Target, a substrate-binding domain-containing protein from Ruegeria: MRSTQHLTDFGHKHIAYFGSIEQTLVREEGIAGYLSALDKLDGVRPIVWPCEETMRSGVEAIAAPRHQHPEVTGIVCNGDVVALGACFGLIRSNLKPGHDFSVVGFDDIEDAAVSTPGLSTMAINPKKLGTRLAEILLDRMRTPELPVRQFEHSATLVARGTSGPVPDH

Starting nanobody, numbered sequentially along its chain: QVQLAETGGGLVQPGGARTLSCAASESSAVIYREGWYRQAPGKPRELVAEIYFSGRTTYGDSLKGRFTISRDNAANTVNLQMNNLAPEDTALYYCNAGVPPTFYNEEYWGQGTQVTVSS

In silico complex, binder last:
């Protein structure tokens, strides 16, 4: 998962995942990608913080992982809305997203680009995704016995200001 | 919340081979690591092998090379292949699953399956 890899490339070892853990057809994205990226590091345990995908949930939630797991230096979120909420929660605590604590979202919504600092996130191409879904549906209509496909690899990292190197202390 | 079931234990001759299997119950818990531990009578429990979500593996000291852990996605099991077994491998073998820390216990254990190596 490129969002988690982005933080591990900056030297982060203790990264929390904010988002749903429910089983879906796309479990290989989100939490699965997060787990796979962390498995590359020895002695690192994943930390999963289930939360609603709302701005308020992000604002309120960022404190608990930081208190219960003070070793955590960054989070990956399964949505930009909750990620922006986490950034606001950090700012309320006089912390700078990208400097004191790293945040990566998902979707690349308009607010991610225009926020200050800009939100590091994963961009999807809605037209390419829609075309891919239509192709899968047409294939199954023509040949219903085909195996169920899962979505893979439709998102691109957009590095902005909310992610950066591990803080010294 | 996660229940683990071990199979494959039993009596085996020295130099023989055996495969243990571990199946996890359906659960909402996220399992990021599964593995095998063993405990011989009068000895502390020791790590045998672990396999992570990515497929990366780790082994207890001195066991790498003879023991191989793998995941069988078709059977939804985590398997321990044991080769060239010796009497010192006689132990109760436990399956273990790691769950990310949030609110509950971080790991779950099976009941264990006995492997006995005799001449």
């Amino acid at each position: 998962m490129r969002s988690t890899q982005h933080l591990t490339d900056f030297g982060h070892k203790h990264i929390a995942y904010f988002g749903s853990i429910e089983q879906t057809l796309v479990r290989e994205e989100g939490i699965a990608g997060y787990l796979s990226a962390l498995d590359k590091l020895d002695g690192v345990r994943p930390i999963v913080w289930p939360c609603e995908e709302t701005m308020r949930s992000g604002v309120e939630a960022i404190a608990a992982p930081r208190h219960q797991h003070p070793e955590v230096t960054g989070i990956v979120c399964n949505g930009d809305v909750v990620a922006l909420g986490a950034c606001f929660g950090l700012i309320r605590s006089n912390l700078k997203p990208g400097h004191d604590f790293s945040v990566v979202g998902f979707d690349d919504i308009e607010d991610a680009a225009v926020s200050t600092p800009g939100l590091s996130t994963m961009a999807i191409n809605p037209k390419k995704l829609g075309t891919r879904l239509a192709e899968i549906l047409l294939d199954r209509m023509r040949t219903p016995e085909l195996p169920v496909r899962q979505f893979e690899h439709s998102a691109t990292l957009v590095a902005r200001g909310t992610s950066g190197p591990v803080p010294d202390h | 919340q996660v229940q683990l079931a071990e199979t494959g234990g039993g009596l085996v001759q020295p130099g023989g081979a055996r495969t243990l299997s571990c199946a996890a119950s359906e659960s909402s818990a996220v399992i990021y690591r599964e593995g095998w531990y063993r405990q011989a009578p009068g000895k502390p429990r020791e790590l045998v092998a672990e396999i992570y979500f990515s497929g990366r593996t780790t082994y207890g000291d001195s066991l790498k090379g003879r023991f191989t852990i793998s995941r069988d996605n078709a059977a939804n099991t985590v398997n321990l292949q044991m080769n060239n077994l010796a009497p010192e491998d006689t132990a109760l073998y436990y399956c273990n699953a790691g769950v990310p820390p949030t609110f509950y216990n971080e790991e779950y254990w099976g009941q264990g399956t006995q492997v006995t190596v005799s001449s």

All structures and outcomes here were predicted by computation, and none was checked by experiment.

## Mutant 1: S54R and R56E

S54R and R56E changed the charges in CDR2 of the starting binder, which had no reliable pose from which to read contacts. With these mutations, the binder was predicted to bind less tightly. It still could not be placed, so the decline went unexplained, and the starting design remained the baseline.

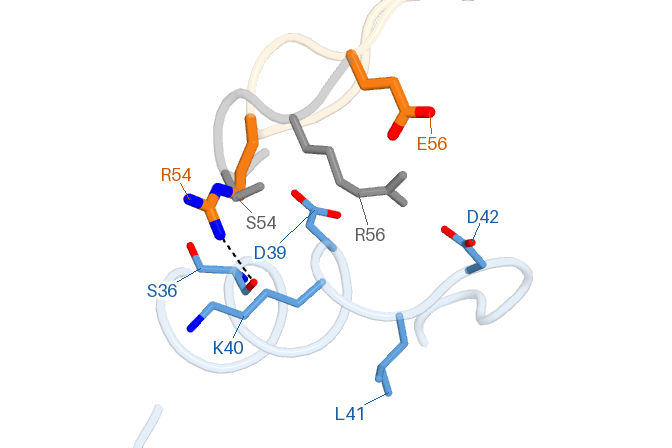
S54R and R56E near target Asp39, Lys40 and Asp42, with old side chains gray, new ones orange and target residues blue. Only one of the repeated predictions is pictured each time, with dashes for its possible hydrogen bonds; the text follows the consensus of the predictions, so the two can differ.

## Mutant 2: S28R and Y32L

S28R and Y32L replaced two CDR1 residues whose contacts were likewise unknown. Relative to the baseline, predicted binding deteriorated. No dependable pose emerged to show why, and both mutations were dropped.

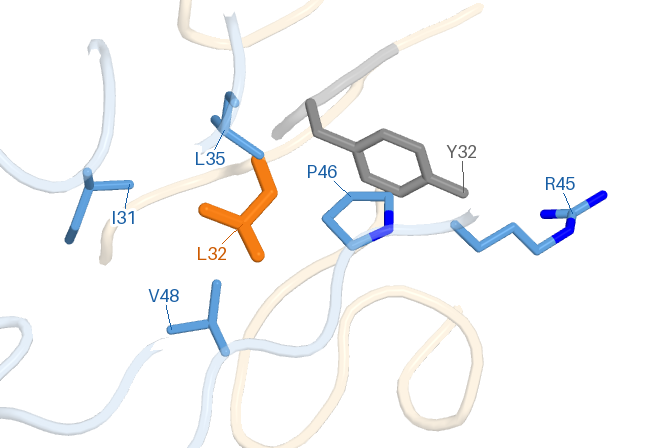
Y32L near target Leu35, Arg45 and Pro46.

## Mutant 3: T102P and Y104K

T102P and Y104K altered CDR3, where neither old residue had an assignable partner. Their effect was to strengthen predicted binding, and the mutant became the baseline. A pose emerged with binder Pro102 against target Trp49 and Pro50, while binder Lys104 made no consistent contact. Proline may have stiffened the loop, but removing the tyrosine could equally have helped.

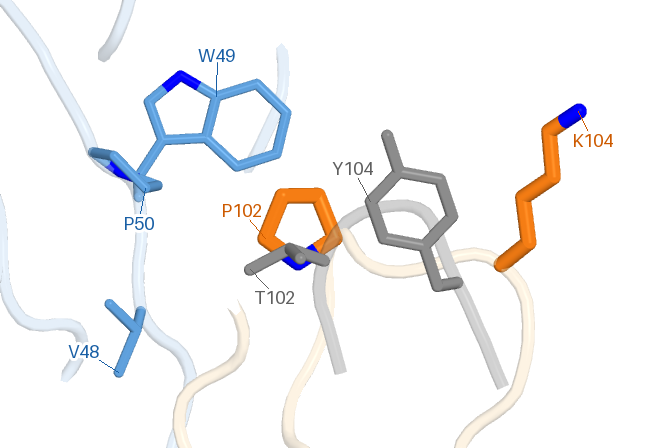
T102P and Y104K near target Val48, Trp49 and Pro50.

## Mutant 4: F53L and R56K

F53L replaced a ring that lay against target Ala32 and Leu35, with its backbone hydrogen-bonded to Asp39. R56K replaced an arginine bonded to that aspartate's backbone. When they were introduced, modelled binding declined sharply and the pose became unreliable. Though conservative, these swaps gave up a flat ring and a group with several hydrogen-bond donors, either of which may have mattered.

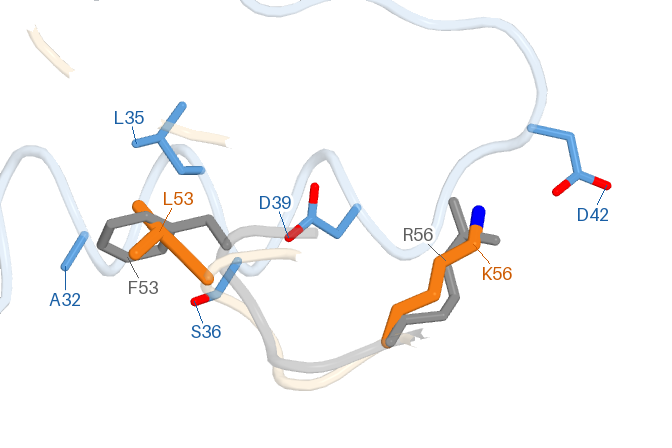
F53L and R56K near target Ala32, Leu35, Asp39 and Asp42.

## Mutant 5: S28F and F53N

S28F enlarged a serine that grazed target Ile21, and F53N removed the ring from target Ala32 and Leu35. With this pair, the binder was expected to bind far less tightly, and it could no longer be placed with confidence. A small polar amide was plausibly a poor match for that nonpolar patch of helix.

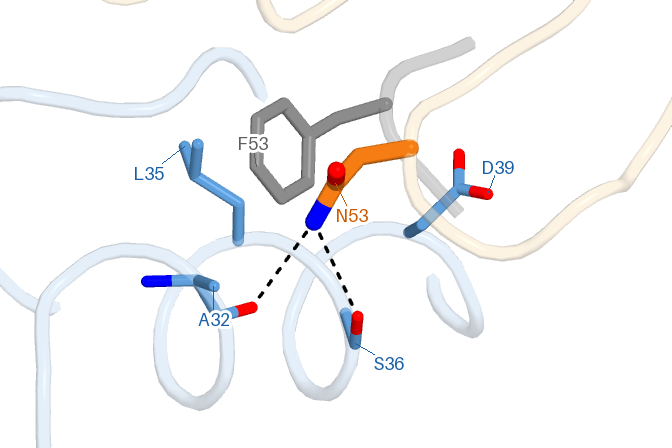
F53N beside target Ala32, Leu35, Ser36 and Asp39.

## Mutant 6: Y32T and P100L

Y32T and P100L changed two residues resting on target Pro46, the binder's proline also reaching target Val48. Against the baseline, computed binding worsened, and no trustworthy pose remained. The loss of either aromatic surface or loop shape could have been responsible.

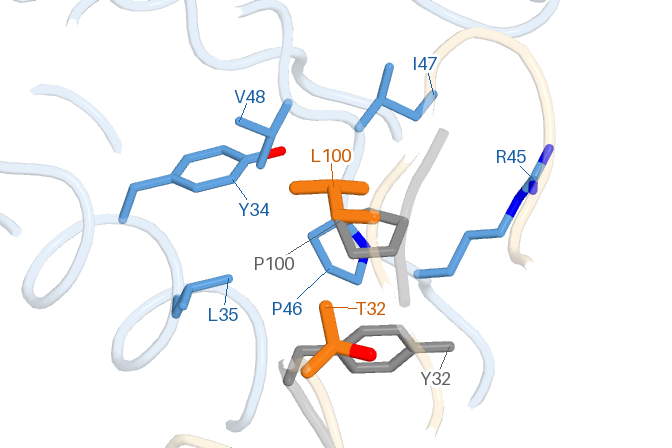
Y32T and P100L, overlaid on the earlier pose, near target Leu35, Pro46 and Val48.

## Mutant 7: Y52G and F103G

Y52G removed a ring lying against target Asp39, and F103G removed one with no regular partner. Together they strengthened predicted binding and were carried forward.

Binder Gly52 only brushed Asp39, but the Gly103 backbone hydrogen-bonded to target His69, and binder Arg56 gained a bond to the backbone of target Lys40. Binder Pro101 lost its packing against target Arg45 and His69 and its backbone bond to Val48. Shedding bulk probably let the loops settle differently, though neither mutation was tested alone.

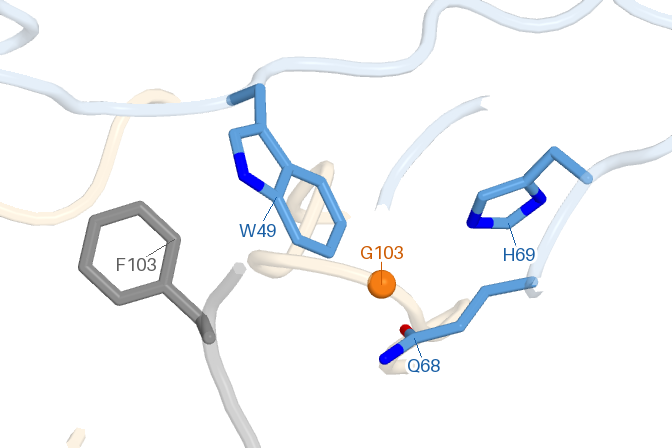
F103G near target Trp49, Gln68 and His69, with the old binder overlaid on the new pose.

## Mutant 8: F53Y and K104Y

F53Y added a hydroxyl to the ring covering target Ala32, Leu35 and Ser36, while K104Y replaced a lysine that skimmed target His69. When they entered the baseline, predicted binding held steady, and neither was kept. Binder Tyr53 retained the old contacts and added packing against target Asp39, binder Tyr32 reached target Arg45, and Tyr104 found no lasting partner. Preserving the six-membered ring seemed sufficient at position 53.

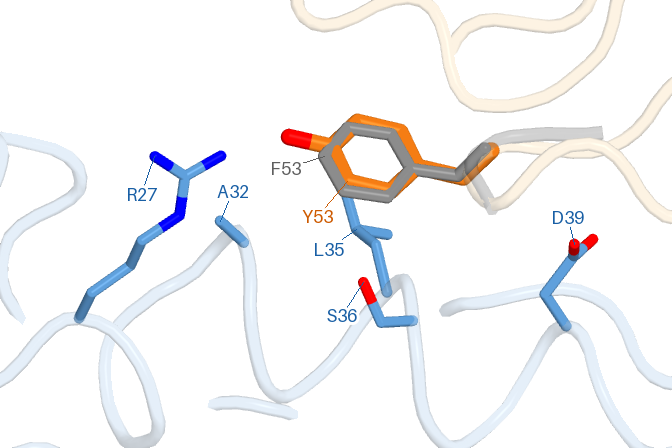
F53Y beside target Ala32, Leu35, Ser36 and Asp39.

## Mutant 9: G98L and P101G

G98L added a side chain where there had been no stable contact, and P101G replaced a proline that now only grazed target Val48. With both, the binder was predicted to bind much more tightly, and it became the baseline.

Binder Leu98 lay against target Arg45, and Gly101 lightly touched target Ile21 and Val48. Binder Tyr32 gained packing with target Leu38 and Asp39 and a hydrogen bond to the Val44 backbone, while binder Ser54 left target Ser36. Leucine may have covered the arginine's nonpolar stem as glycine relaxed the loop, but their contributions were not separated.

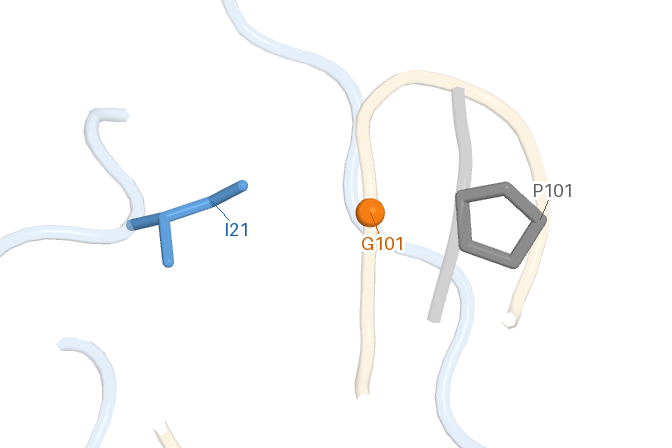
P101G near target Ile21.

## Mutant 10: F53V and L98Q

F53V shrank the side chain on target Ala32, Leu35 and Ser36, and L98Q made the one on target Arg45 polar. Relative to the baseline, modelled binding deteriorated. Valine no longer reached Ala32, glutamine made no steady contact, and binder Tyr32 and Asn105 lost their bonds to the target backbone. New packing by binder Val30 and Ser54 apparently did not compensate.

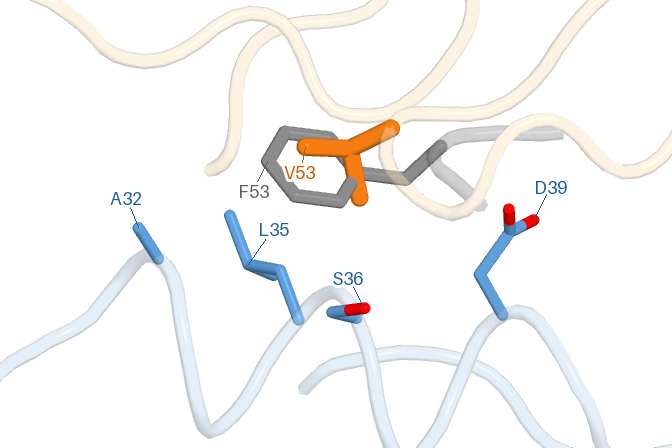
F53V beside target Ala32, Leu35 and Ser36.

## Mutant 11: S54L and G101T

S54L replaced a serine bonded to target Asp39 through both side chain and backbone. G101T enlarged a glycine that brushed target Ile21 and Val48. The pair greatly weakened predicted binding. Binder Leu54 met target Ser36, Asp39 and Lys40 but kept only the backbone bond, and Thr101 just reached target Val48. Extra packing probably could not replace the serine hydroxyl, although threonine may also have strained CDR3.

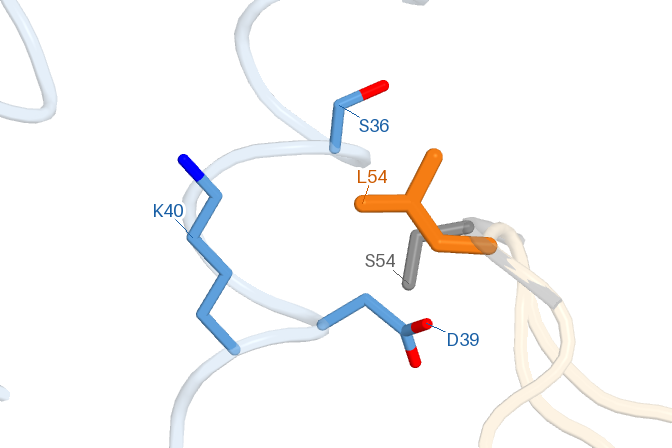
S54L beside target Ser36, Asp39 and Lys40.

## Mutant 12: Y32I and F53L

Y32I removed a tyrosine that touched target Leu35, Leu38, Asp39 and Pro46 and bonded to the Val44 backbone. F53L removed the ring on target Ala32, Leu35 and Ser36. On their introduction, computed binding declined steeply, leaving no credible pose. Smaller branched side chains presumably could not cover the helix as the two rings had.

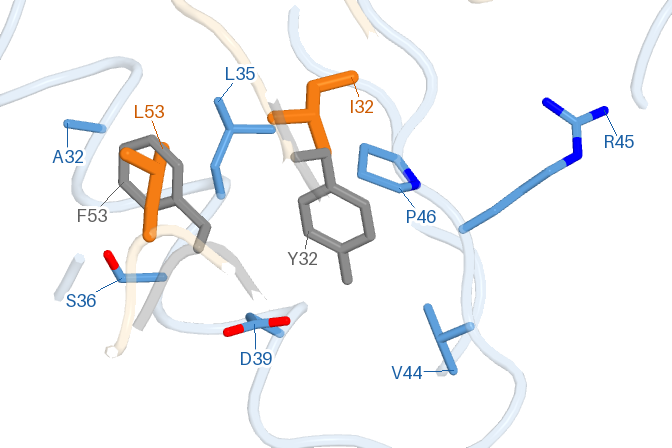
Y32I and F53L near target Leu35, Asp39, Val44 and Pro46.

## Mutant 13: R33W and S54G

R33W replaced an arginine in marginal contact with target Val44, and S54G deleted the hydroxyl bonded to target Asp39. With these, the binder was expected to bind far less tightly. Binder Trp33 rested on target Gly43 and Arg45. The backbones of binder residues 54 to 56 all bonded to Asp39, but Arg56 lost its bond to that residue's backbone. This again suggested a need for the serine, without excluding harm from tryptophan's bulk.

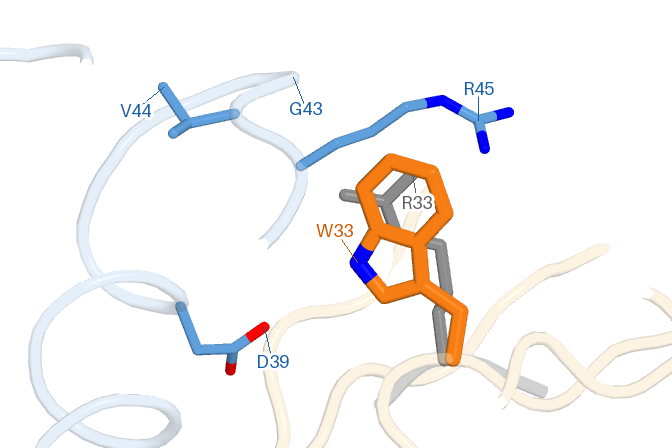
R33W near target Gly43, Val44 and Arg45.

## Mutant 14: F53W and S54D

F53W enlarged the ring on target Ala32, Leu35 and Ser36, and S54D put an acid in place of the serine bonded to target Asp39. Compared with the baseline, predicted binding deteriorated severely, and the binder's placement became uncertain. Repulsion between the aspartates and crowding by the indole were both plausible causes.

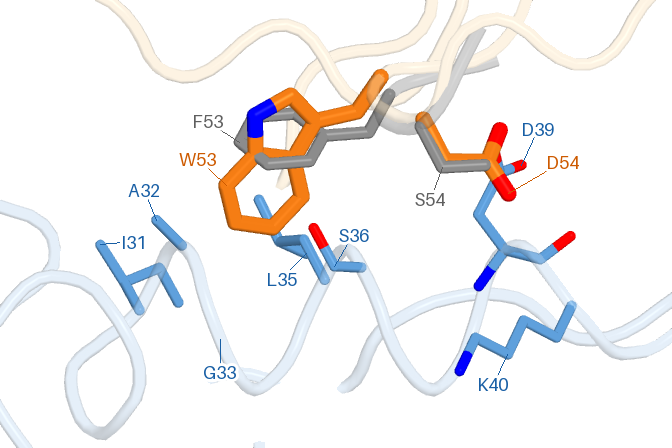
F53W and S54D, overlaid on the earlier pose, near target Ala32, Leu35, Ser36 and Asp39.

## Mutant 15: G101R and P102T

G101R replaced the glycine skimming target Ile21 and Val48, and P102T reverted the proline on target Pro50. They left modelled binding about as it was and were not adopted. Binder Arg101 scarcely touched Val48, and Thr102 still met Pro50. In this setting, neither the glycine nor the proline seemed essential.

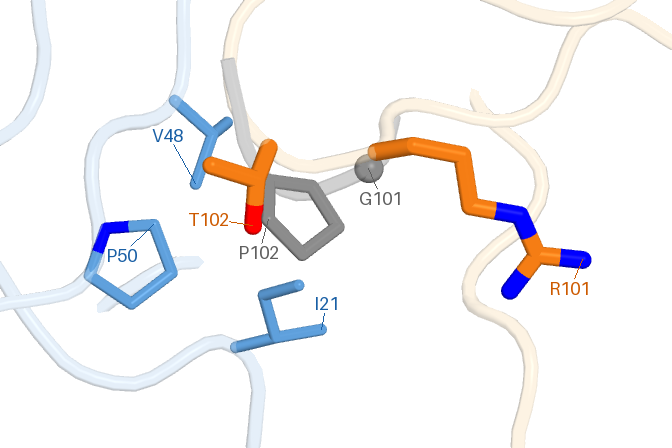
G101R and P102T near target Ile21, Val48 and Pro50.

## Mutant 16: G52T and G103A

G52T enlarged a glycine grazing target Asp39. G103A added a methyl to one whose backbone bonded to target His69 and the Val48 backbone. When both were introduced, predicted binding declined sharply.

Binder Thr52 hydrogen-bonded to Asp39, but Ala103 exchanged both old bonds for one to target Arg45. Binder Val30 and Pro102 gained contacts while Tyr32 and Arg56 lost some. Even a methyl may have displaced CDR3 along the target strand, though the threonine could have shared the blame.

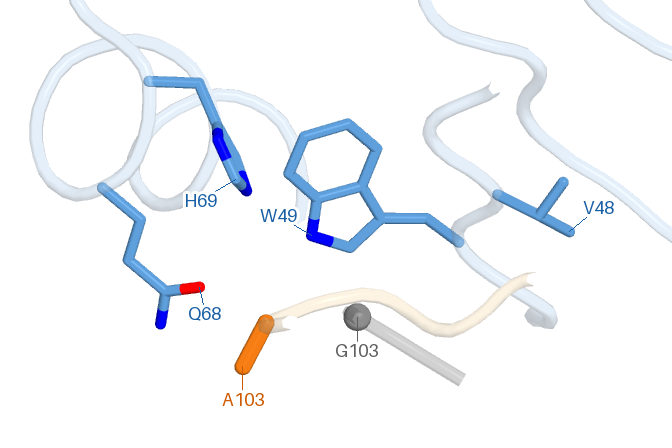
G103A near target Val48, Trp49 and His69.

## Mutant 17: G52N and P100V

G52N replaced the same glycine beside target Asp39, and P100V replaced a proline on target Leu35 and Pro46. With these, the binder was predicted to bind about as tightly, and the baseline stood. Binder Asn52 lay against Asp39 and Val100 against target Ile21, Leu35 and Val48. This packing may have offset binder Tyr32's lost contacts with target Leu38, Asp39 and Val44.

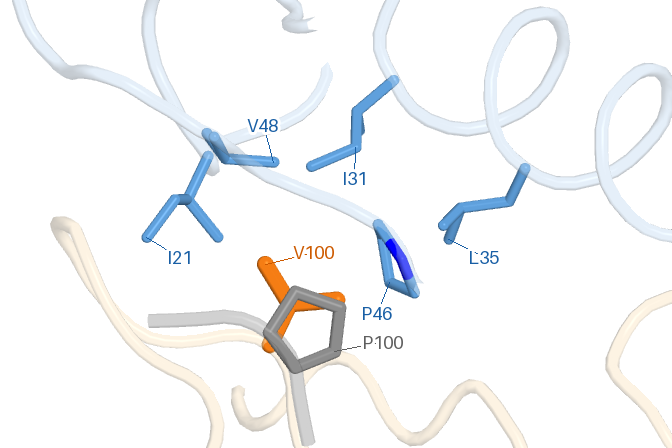
P100V near target Ile21, Leu35, Pro46 and Val48.

## What the predictions favored

Mutant 9 was the best design, carrying Y52G, G98L, P101G, T102P, F103G and Y104K. Its predicted binding far exceeded the starting design's, and its interface was modelled with moderate confidence.

Final sequence: QVQLAETGGGLVQPGGARTLSCAASESSAVIYREGWYRQAPGKPRELVAEIGFSGRTTYGDSLKGRFTISRDNAANTVNLQMNNLAPEDTALYYCNALVPGPGKNEEYWGQGTQVTVSS

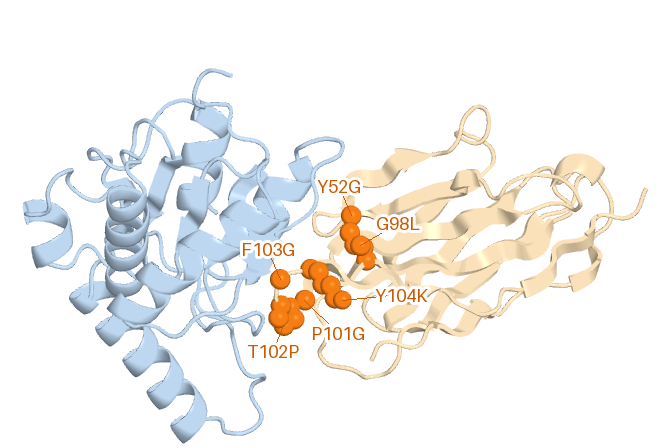
The final complex, with the target pale blue, the binder pale orange and side chains that differ from the start as orange spheres.

The predictions favored aromatic cover for the target helix around Leu35: tyrosine at binder position 32, and phenylalanine or tyrosine at 53. Target Asp39 was best served by hydrogen-bond donors, binder Ser54 and Arg56, with the arginine also bonding to the target Lys40 backbone and forming a salt bridge with Asp42.

In CDR3, they favored nonpolar side chains at 98 and 100, with leucine on target Arg45 and proline or valine near target Leu35. Binder Gly103 supplied backbone bonds to target Val48 and His69, and binder Asn105 bonded to the target Pro46 backbone. Binder positions 52, 101, 102 and 104 each tolerated an alternative.

Because mutations always came in pairs, these preferences remained inferences. The changes to avoid, on this evidence, were removing either aromatic ring, placing tryptophan at 53, replacing Ser54 or Arg56, making 98 polar and adding a side chain at 103.